# Editing an antibody Fv against a LytTR family domain

The target is a LytTR family DNA-binding domain-containing protein from Bacteroidota.

Target sequence: MSTFIYYAFTIAHLVLKDGEQIRVGLTMDELEEKLDPDDFFRVNRQHIIHVGSINSIQQYSSNKLRVVLKREPGREVVVSREKVPLFKQWLDK

Starting Fv (VH and VL, each numbered sequentially): VH: QVQLQESGPGLVKPSETLSLTCSVSGGIIRVYRYTWIRQPPGKGLEWVGYIDADGDASYNPSLKSRITISVAPSKNHFSLELTSMTAADTAVYYCARMSIDYVEDGTYWGQGTLVTVSS VL: DIVMTQSPVSLPVTPGEPASISCNSSQSLLDPFGTNYLDWYLQKPGQSPKLMIYLASKRDFGVPDRFSGSGSGTDFTLKISRVEAEDVGVYYCMQSLEDPHTFGPGTRVDIK

Predicted structure:
């Protein structure tokens, strides 16, 4: 399932696996709380990703990771330093 | 260290279905693509397809109508079914766990199993 | 599909001498952030393929530093600075930028 959520223009946008985008009337915090944590991970303030959206994971800096998304590989999706240990644990499920 | 082991019949009759299973020590983990690759005798490697832990699969278009790849995370297995076998499908079939995490690579291959299509 | 080609088809080598293998792709393997999705595998006689180099230039765990990868976009090279007897086998490049993943036809490295 190549799905992710991003926040832009004061609202959350759900990107579906076919590329369709749906504006969502929930905050990113509310979405993080409601989405299944086994399948979704909030990588930073502006992005929640589904595990199936990941094409690859690469070093971004000594303390950060870059997630390359299957559908939008040019989008800058960076796992914050504080989240990296939790992200790795989440991937190892 | 992860180990992968192919199992299934070594001989398949023409027009029948090949069914192979790969057991994966260490389990089925989301960061990996559980992959089938084949190699006809004396020839190069051909990517057959993969499945991830969530059951999302991707197939080689040259075989797509004949392939089914499945995953059973609770049993630490993934499998390949290839229908309508012909002599052209005779090959060593490998299973592999391929990493999407290029910070720490974890790619491993099984030993391979020869499948011969013969009357 | 991205077509991968390799040269030479066969490469006889003398132990202790350098060896070089080329790989070409029909499309760029470079992502928007400068990463090349090109891997090198070695298949020794009677064995499964083993990953040697990933992302064009990174050695897998346990791969000797006499192996190096270089190149970008559509042109890639694997070099062995001093060939040893254990290095014989068939070397395959593979792209993982797009599905289906595709292999080169292989380069056979043999001792003269």
């Amino acid at each position: 399932m190549s799905t992710f959520i991003y926040y832009a223009f004061t609202i959350a946008h759900l990107v579906l696996k076919d590329g369709e985008q749906i504006r969502v009337g929930l905050t990113m915090d509310e979405l993080e709380e409601k989405l299944d944590p086994d399948d979704f991970f909030r990588v930073n303030r502006q992005h929640i990703i589904h595990v199936g959206s990941i094409n690859s994971i690469q070093q971004y800096s000594s303390n950060k990771l870059r997630v390359v998304l299957k559908r939008e590989p040019g989008r800058e999706v960076v796992v914050s330093r504080e989240k990296v240990p939790l992200f790795k644990q989440w991937l190892d499920k | 260290q992860v180990q992968l082991q192919e199992s299934g019949p070594g001989l398949v009759k023409p027009s029948e279905t090949l069914s192979l299973t790969c057991s994966v020590s260490g389990g089925i983990i989301r960061v990996y693509r559980y992959t089938w690759i084949r190699q006809p005798p004396g020839k190069g490697l051909e990517w057959v397809g993969y499945i991830d832990a969530d059951g999302d699969a991707s197939y080689n278009p040259s075989l797509k109508s004949r392939i089914t790849i499945s995953v059973a995370p609770s049993k630490n297995h993934f499998s390949l079914e290839l229908t309508s076998m012909t002599a052209a499908d005779t090959a060593v079939y490998y299973c592999a766990r391929m990493s999407i995490d290029y910070v720490e690579d974890g790619t491993y291959w099984g030993q391979g199993t020869l499948v011969t299509v013969s009357s | 599909d991205i077509v991968m080609t390799q040269s030479p088809v066969s490469l006889p080598v003398t132990p202790g001498e350098p060896a070089s293998i080329s790989c070409n792709s029909s499309q760029s393997l470079l992502d928007p952030f400068g990463t090349n999705y090109l891997d090198w595998y070695l298949q020794k006689p009677g064995q499964s393929p083993k990953l040697m180099i990933y992302l064009a230039s990174k050695r897998d765990f346990g791969v000797p530093d006499r192996f190096s990868g270089s190149g970008s976009g559509t042109d890639f090279t694997l070099k062995i600075s001093r060939v040893e007897a254990e290095d014989v086998g068939v070397y395959y490049c593979m792209q993982s930028l797009e599905d289906p993943h595709t292999f080169g036809p292989g380069t056979r490295v043999d001792i003269k």

None of these binders has been made or assayed, so every structure and binding effect here is a prediction.

## The first loop of each chain

Q: Round 1 makes VH p.Arg30Leu/p.Val31Leu in CDR-H1. What happens?

A: The variant is expected to be a weaker binder, and the starting design remains the parent. In the parent, VH Arg30 hydrogen-bonds to the backbone of target Asp38 and Trp90 and lies against Val51, Trp90 and Lys93, while VH Val31 touches target Leu91. The variant cannot be placed reliably. Leucine's side chain forms no hydrogen bonds, which may matter at position 30, but the edits are not separated.

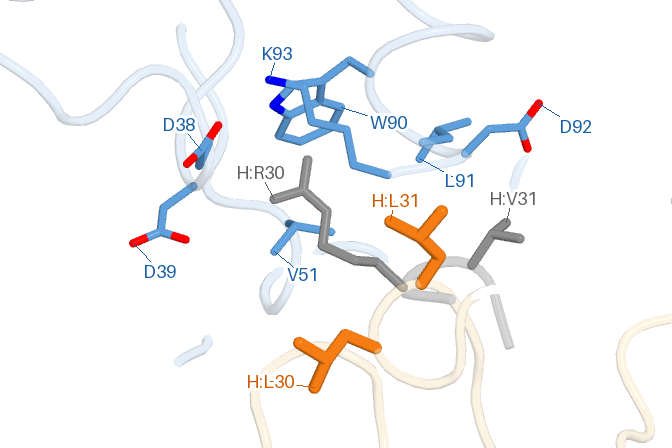
VH p.Arg30Leu/p.Val31Leu is overlaid on the parent's pose near target Asp38, Trp90 and Leu91, with old side chains gray, new ones orange and target residues blue. Here and below, any dashes link polar atoms that lie close in one sampled model; some don't hold up in repeat predictions, and the text doesn't count them.

Q: How does round 2, VL p.Asp31Asn in CDR-L1, fare?

A: The calculation disfavors it, so the parent stands. VL Asp31 only grazes target Gln58 and Val68, yet swapping its charged group for a similarly sized amide leaves the binding position uncertain. Such light contacts do not explain the result.

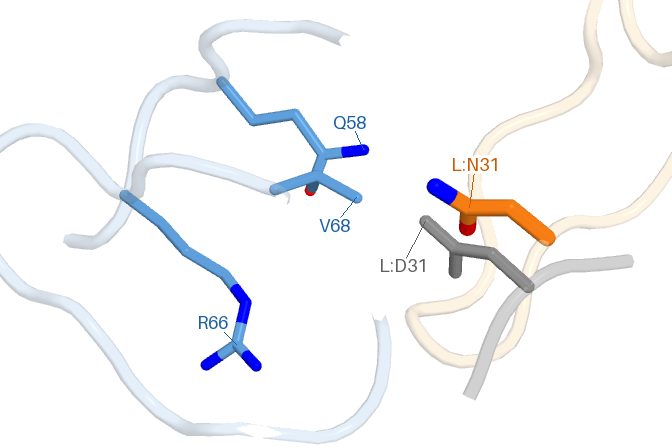
VL p.Asp31Asn is shown with target Gln58, Arg66 and Val68.

Q: What does VL p.Pro32Ile, in the same loop, do in round 3?

A: It is predicted to be harmful and is dropped. VL Pro32 rests against a target loop at Pro73 and Gly74, whereas the isoleucine variant has no dependable placement. Proline restricts its own backbone and may hold CDR-L1 in a shape that a branched side chain cannot maintain.

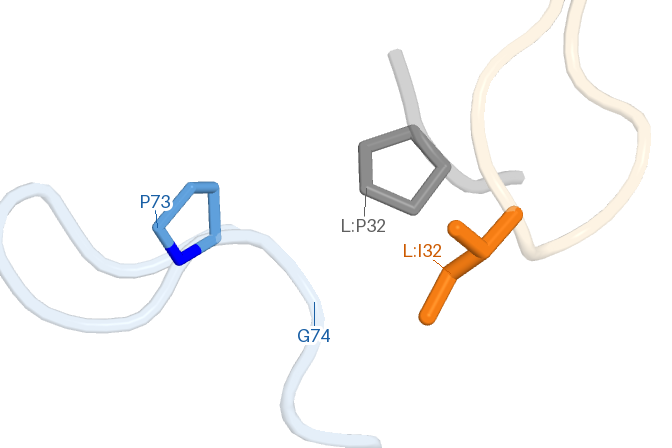
VL p.Pro32Ile is shown beside target Pro73 and Gly74.

Q: Round 4 tries VL p.Phe33Asp, also in CDR-L1. What is the effect?

A: This variant is predicted to bind more weakly and is set aside. The VL Phe33 ring lies against target Arg66, Gly74 and Glu76, and with aspartate no convincing complex emerges. Although a carboxylate could pair with Arg66, it gives up the broad nonpolar face and may be repelled by Glu76.

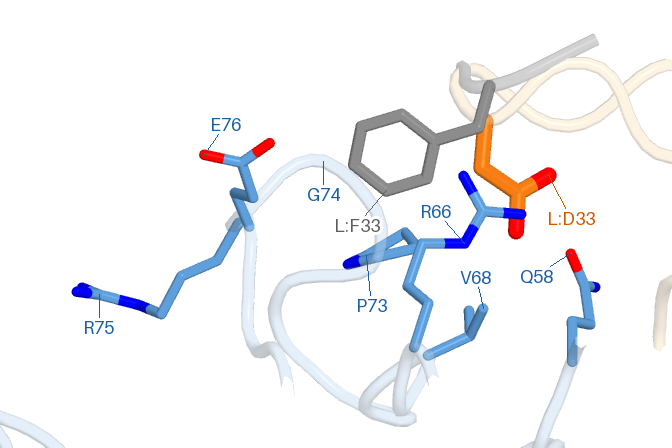
VL p.Phe33Asp is overlaid on the parent's pose near target Arg66, Gly74 and Glu76.

Q: What follows from VL p.Tyr37Arg, further along CDR-L1, in round 5?

A: The edit is computed to be unfavorable and is not kept. VL Tyr37 hydrogen-bonds to Ser56 and Gln58 on a target strand and also presses against Ser56. The arginine variant's pose is unresolved. Arginine can donate hydrogen bonds, but probably cannot reproduce the geometry of a hydroxyl on a rigid ring.

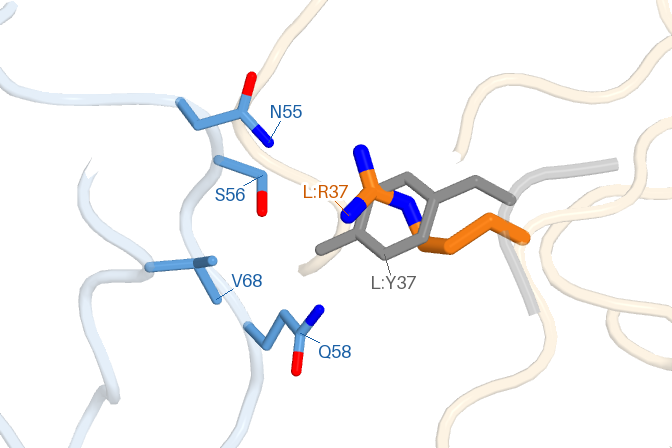
VL p.Tyr37Arg is shown with target Ser56 and Gln58.

## Around the target's C-terminus and central strands

Q: Round 6 combines VH p.Ile28Glu/p.Val103His, in CDR-H1 and CDR-H3. How does it compare?

A: The pair is disfavored by the calculation and discarded. VH Ile28 brushes the target's C-terminal Lys93, and VH Val103 sits against target Gln58 and Gln59. The variant has no trustworthy pose. Histidine may fit poorly where the compact valine sat, but either edit could be responsible.

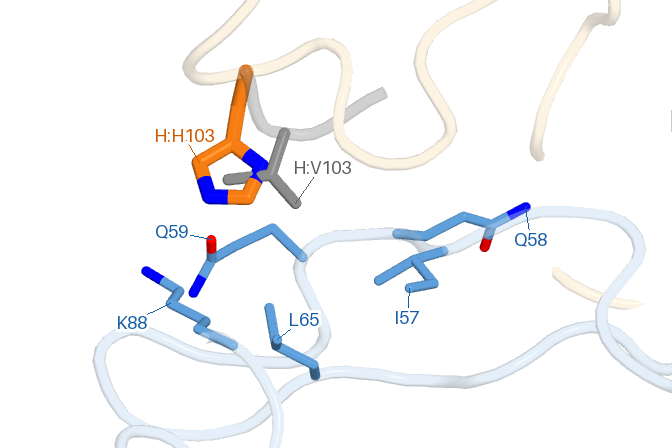
VH p.Val103His is shown with target Gln58 and Gln59.

Q: What about VH p.Ile28Asp alone, in round 7?

A: A weaker binder is expected, and the parent is unchanged. An acid near target Lys93 looks attractive, but again the complex cannot be modelled with confidence. Both acidic variants are consistent with VH Ile28 supporting its own loop, though its marginal target contact offers no explanation.

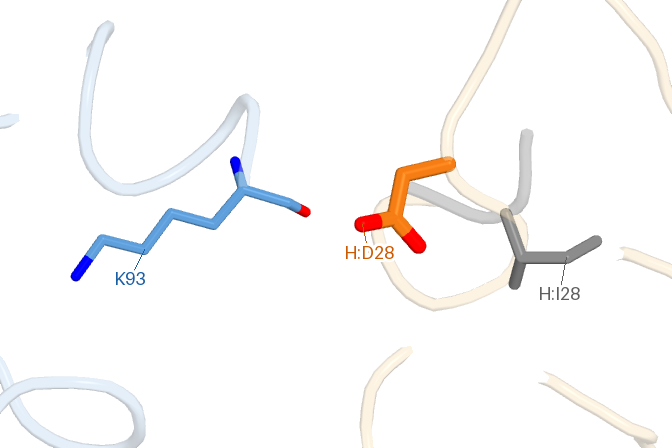
VH p.Ile28Asp is overlaid on the parent's pose beside target Lys93.

Q: Round 8 makes the single CDR-H1 edit VH p.Arg30Ile. What is the outcome?

A: It is predicted to be harmful and is rejected. No reliable pose is found, and this time the change at position 30 is isolated. Isoleucine is nonpolar like target Val51 and Trp90, but it cannot replace arginine's hydrogen bonds to the target backbone at Asp38 and Trp90, a likely cause.

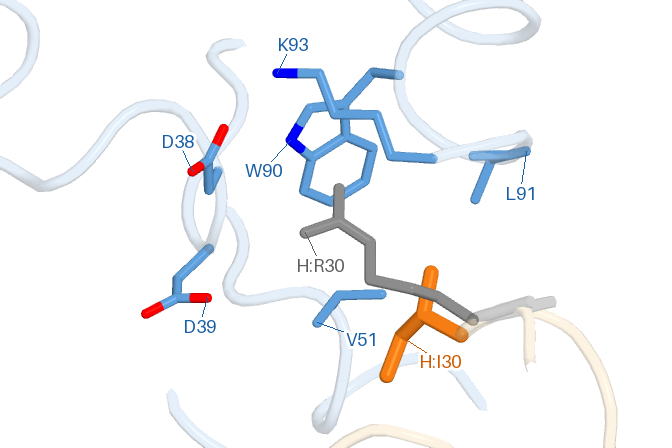
VH p.Arg30Ile is overlaid on the parent's pose near target Asp38, Val51 and Trp90.

Q: How do VH p.Arg30Tyr/VL p.Phe33Leu perform together in round 9?

A: They are computed to be unfavorable, and neither is retained. The variant's placement is uncertain. Tyrosine lacks arginine's charged, branching tip for the target backbone at Asp38 and Trp90, and leucine offers target Arg66, Gly74 and Glu76 less surface than phenylalanine. Either loss could account for the result.

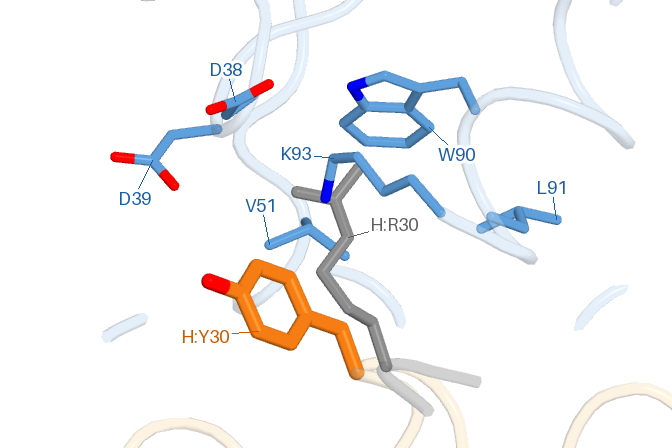
VH p.Arg30Tyr is shown with target Asp38, Val51 and Trp90.

Q: Round 10 returns to CDR-L1 with VL p.Asp31Met. What happens?

A: Weaker binding is predicted, so the starting design is still the parent. Methionine might reach toward target Val68, but like asparagine it yields no settled pose. Both remove the carboxylate, which may help organize CDR-L1; the faint target contacts cannot decide this.

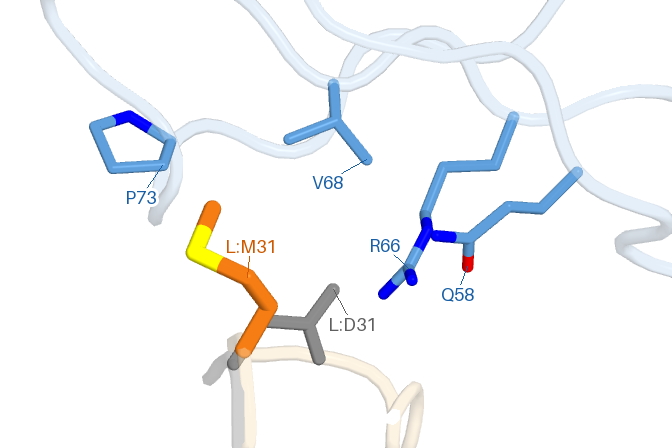
VL p.Asp31Met is overlaid on the parent's pose near target Gln58, Arg66 and Val68.

## The three VH loops

Q: What does round 11, VH p.Asp101Leu in CDR-H3, achieve?

A: It is predicted to be harmless but no improvement, and is not carried forward. VH Asp101 skims target Ile57, whereas leucine makes a fuller nonpolar contact with it. Elsewhere, VH Asp56 loses its hydrogen bond to the backbone of target Met1. The gain and loss may cancel.

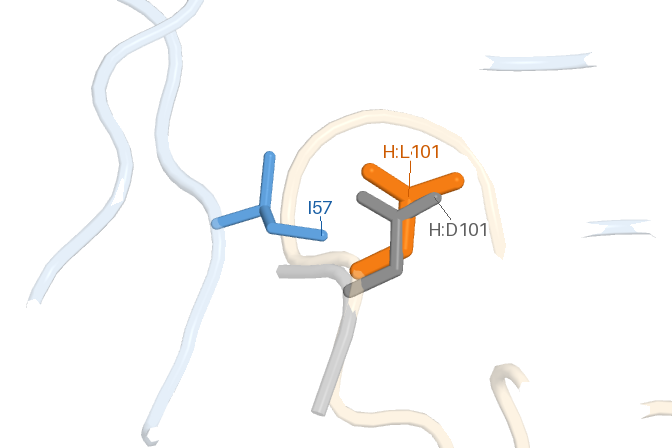
VH p.Asp101Leu is shown beside target Ile57.

Q: Round 12 introduces VH p.Val31Lys in CDR-H1. How does it fare?

A: The variant is predicted to bind more tightly and becomes the parent. VH Lys31 keeps valine's contact with target Leu91, adding a backbone-to-backbone hydrogen bond with it and a salt bridge to target Asp92. VH Ile100 also gains contact with target Ile57. Lysine probably suits this helix end because its hydrocarbon stem covers the leucine while its amine reaches the acid.

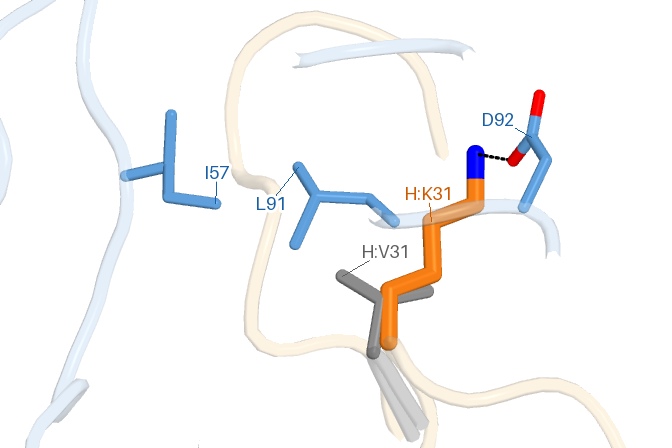
VH p.Val31Lys is shown with target Leu91 and Asp92.

Q: What is the effect of VH p.Asp54Leu, in CDR-H2, in round 13?

A: This is expected to be a much stronger binder, and it takes over as the parent. VH Asp54 sits close to the like-charged target Asp39, while leucine settles against target Val51. The large gain plausibly comes from relieving repulsion and adding hydrophobic contact in a single step.

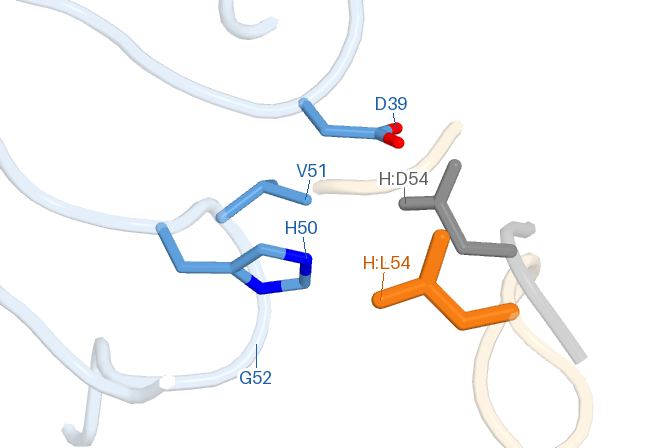
VH p.Asp54Leu is shown with target Asp39 and Val51.

Q: Round 14 applies VH p.Arg30Ala in CDR-H1. What results?

A: Far weaker binding is predicted, and the parent stays. Alanine keeps only the backbone-to-backbone hydrogen bond that this parent makes with target Lys93. The side-chain hydrogen bonds to target Asp38 and Trp90 vanish, along with the packing around Val51, Trp90 and Lys93, and VH Glu104 loses contact with target Lys88.

New hydrogen bonds, from VH Arg33 to the target's Val51 backbone and from VH Tyr50 to target Lys70, do not compensate; nor does VH Leu54 touching target Asp39. Taken with the earlier replacements, this suggests that position 30 needs both arginine's reach and its hydrogen-bonding tip.

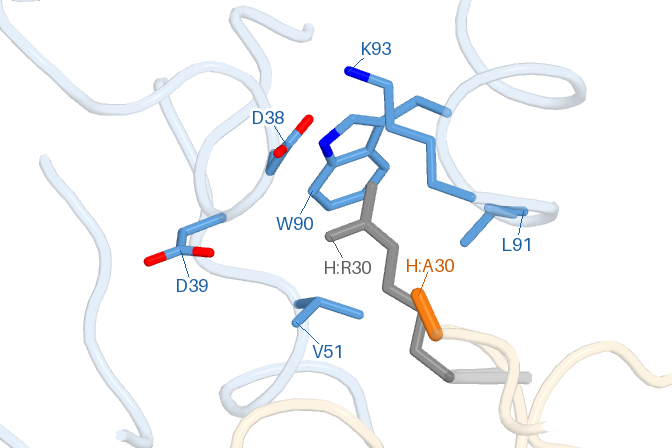
VH p.Arg30Ala is shown with target Asp38, Val51, Trp90 and Lys93.

## CDR-L1, CDR-L3 and CDR-H1

Q: How does round 15, VL p.Leu30Gln/p.Thr35Val in CDR-L1, compare?

A: The calculation favors it, and both edits enter the new parent. Neither leucine nor glutamine at VL position 30 touches the target consistently. VL Val35 loses threonine's hydrogen bond to target Gln58 but still rests against that residue, which VH Tyr102 now contacts too. Closer packing around Gln58 may outweigh the lost bond, though neither edit can be credited alone.

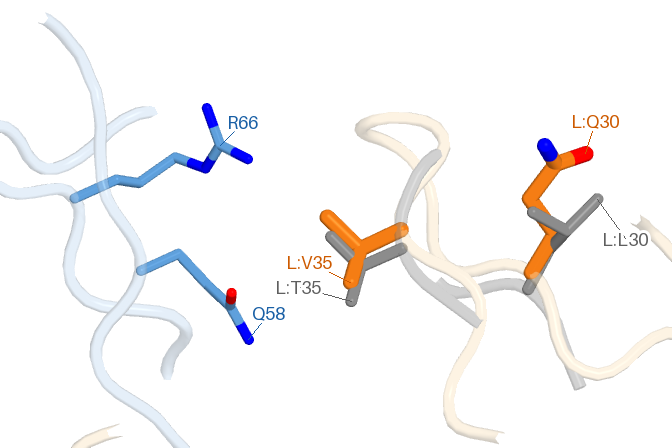
VL p.Leu30Gln/p.Thr35Val is shown with target Gln58 and Arg66.

Q: Round 16 pairs VH p.Ile29Gly/VL p.His101Pro, in CDR-H1 and CDR-L3. What changes?

A: The pair is computed to be about neutral and is not adopted. Glycine gives up VH Ile29's contact with target Asp92, and VL position 101 has no lasting target contact either way. VH Arg30 leaves target Lys93, shedding both its contacts and a like-charge approach there, and hydrogen-bonds to the target's Leu91 backbone. VH Ile100 gains contact with target Asn55. These shifts appear to balance.

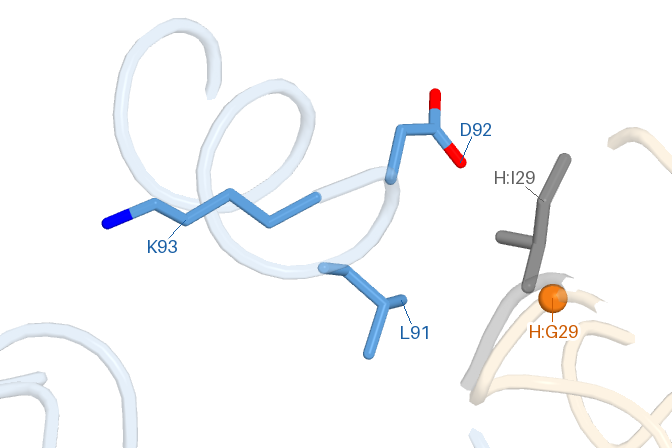
VH p.Ile29Gly is shown with target Leu91, Asp92 and Lys93.

Q: What do VL p.Pro32Thr/p.Phe33Tyr, in CDR-L1, do in round 17?

A: They are predicted to be very harmful and are dropped. VL Thr32 keeps contact with target Gly74 but loses Pro73. VL Tyr33 still lies against target Arg66 and Glu76 and hydrogen-bonds to the latter, but loses Gly74. VL Val35 also leaves target Gln58, and VH Arg33 loses a hydrogen bond to target Asn55.

Added CDR-H1 contacts with target Asp38, Val51 and Leu91 do not make up the difference. As with the earlier edits at these positions, a poorer fit to the target loop is a plausible cause, but the separate effects are unknown.

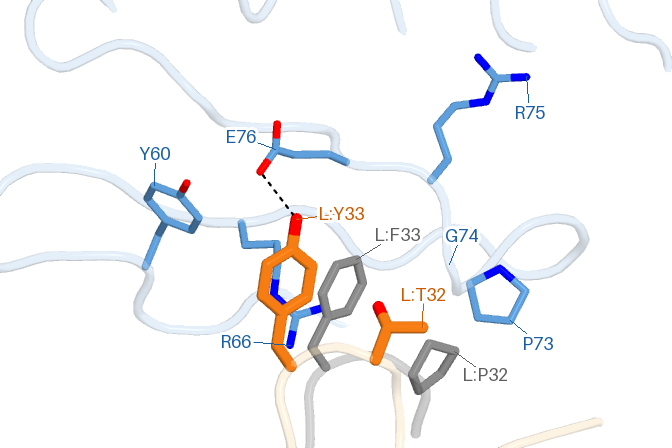
VL p.Pro32Thr/p.Phe33Tyr is shown with target Arg66, Pro73, Gly74 and Glu76.

## What the target wants from a binder

The best design is the one from round 15, carrying VH p.Val31Lys/p.Asp54Leu and VL p.Leu30Gln/p.Thr35Val. It is predicted to bind far more tightly than the starting Fv, with a confidently modelled interface.

Final sequence: VH: QVQLQESGPGLVKPSETLSLTCSVSGGIIRKYRYTWIRQPPGKGLEWVGYIDALGDASYNPSLKSRITISVAPSKNHFSLELTSMTAADTAVYYCARMSIDYVEDGTYWGQGTLVTVSS VL: DIVMTQSPVSLPVTPGEPASISCNSSQSLQDPFGVNYLDWYLQKPGQSPKLMIYLASKRDFGVPDRFSGSGSGTDFTLKISRVEAEDVGVYYCMQSLEDPHTFGPGTRVDIK

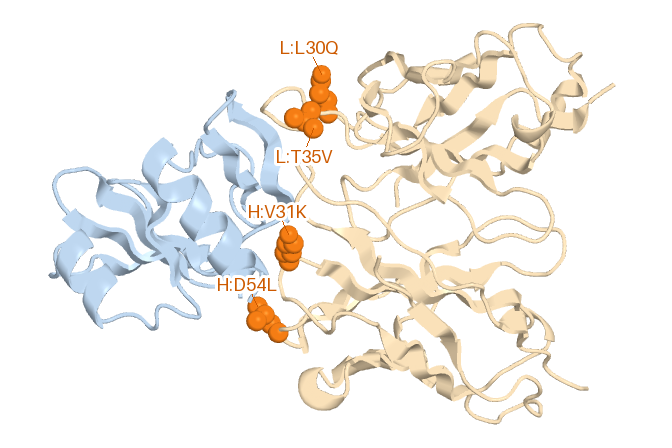
The whole final complex shows the target in pale blue, the binder in pale orange and the side chains that differ from the start as orange spheres.

Around the target's C-terminal helix and Val51, the predictions favor VH Arg30 for backbone hydrogen bonds and packing, VH Lys31 to span Leu91 and Asp92, and nonpolar VH Leu54 against Val51.

Along the target strand, the modelled interface rests on VH Ile100 and Tyr102 pairing backbones with Ile57, compact VH Val103 against Gln58 and Gln59, and VL Tyr37 hydrogen-bonding to Ser56 and Gln58. VL Val35 beside Gln58 is favored, though only assessed together with VL Gln30. Nearby, VH Arg33 hydrogen-bonds to target Asn55 and VH Glu104 forms a salt bridge with target Lys88. Against the target loop from Pro73 to Glu76, the predictions favor rigid VL Pro32 and a nonpolar ring at VL Phe33.

They disfavor an acid at VH position 54 near target Asp39, acids at VH position 28 or VL position 33, and every tried replacement of VH Arg30, VL Asp31, VL Pro32 or VL Tyr37. VH Ile28 and VL Asp31 show that even a residue with little target contact can be worth keeping.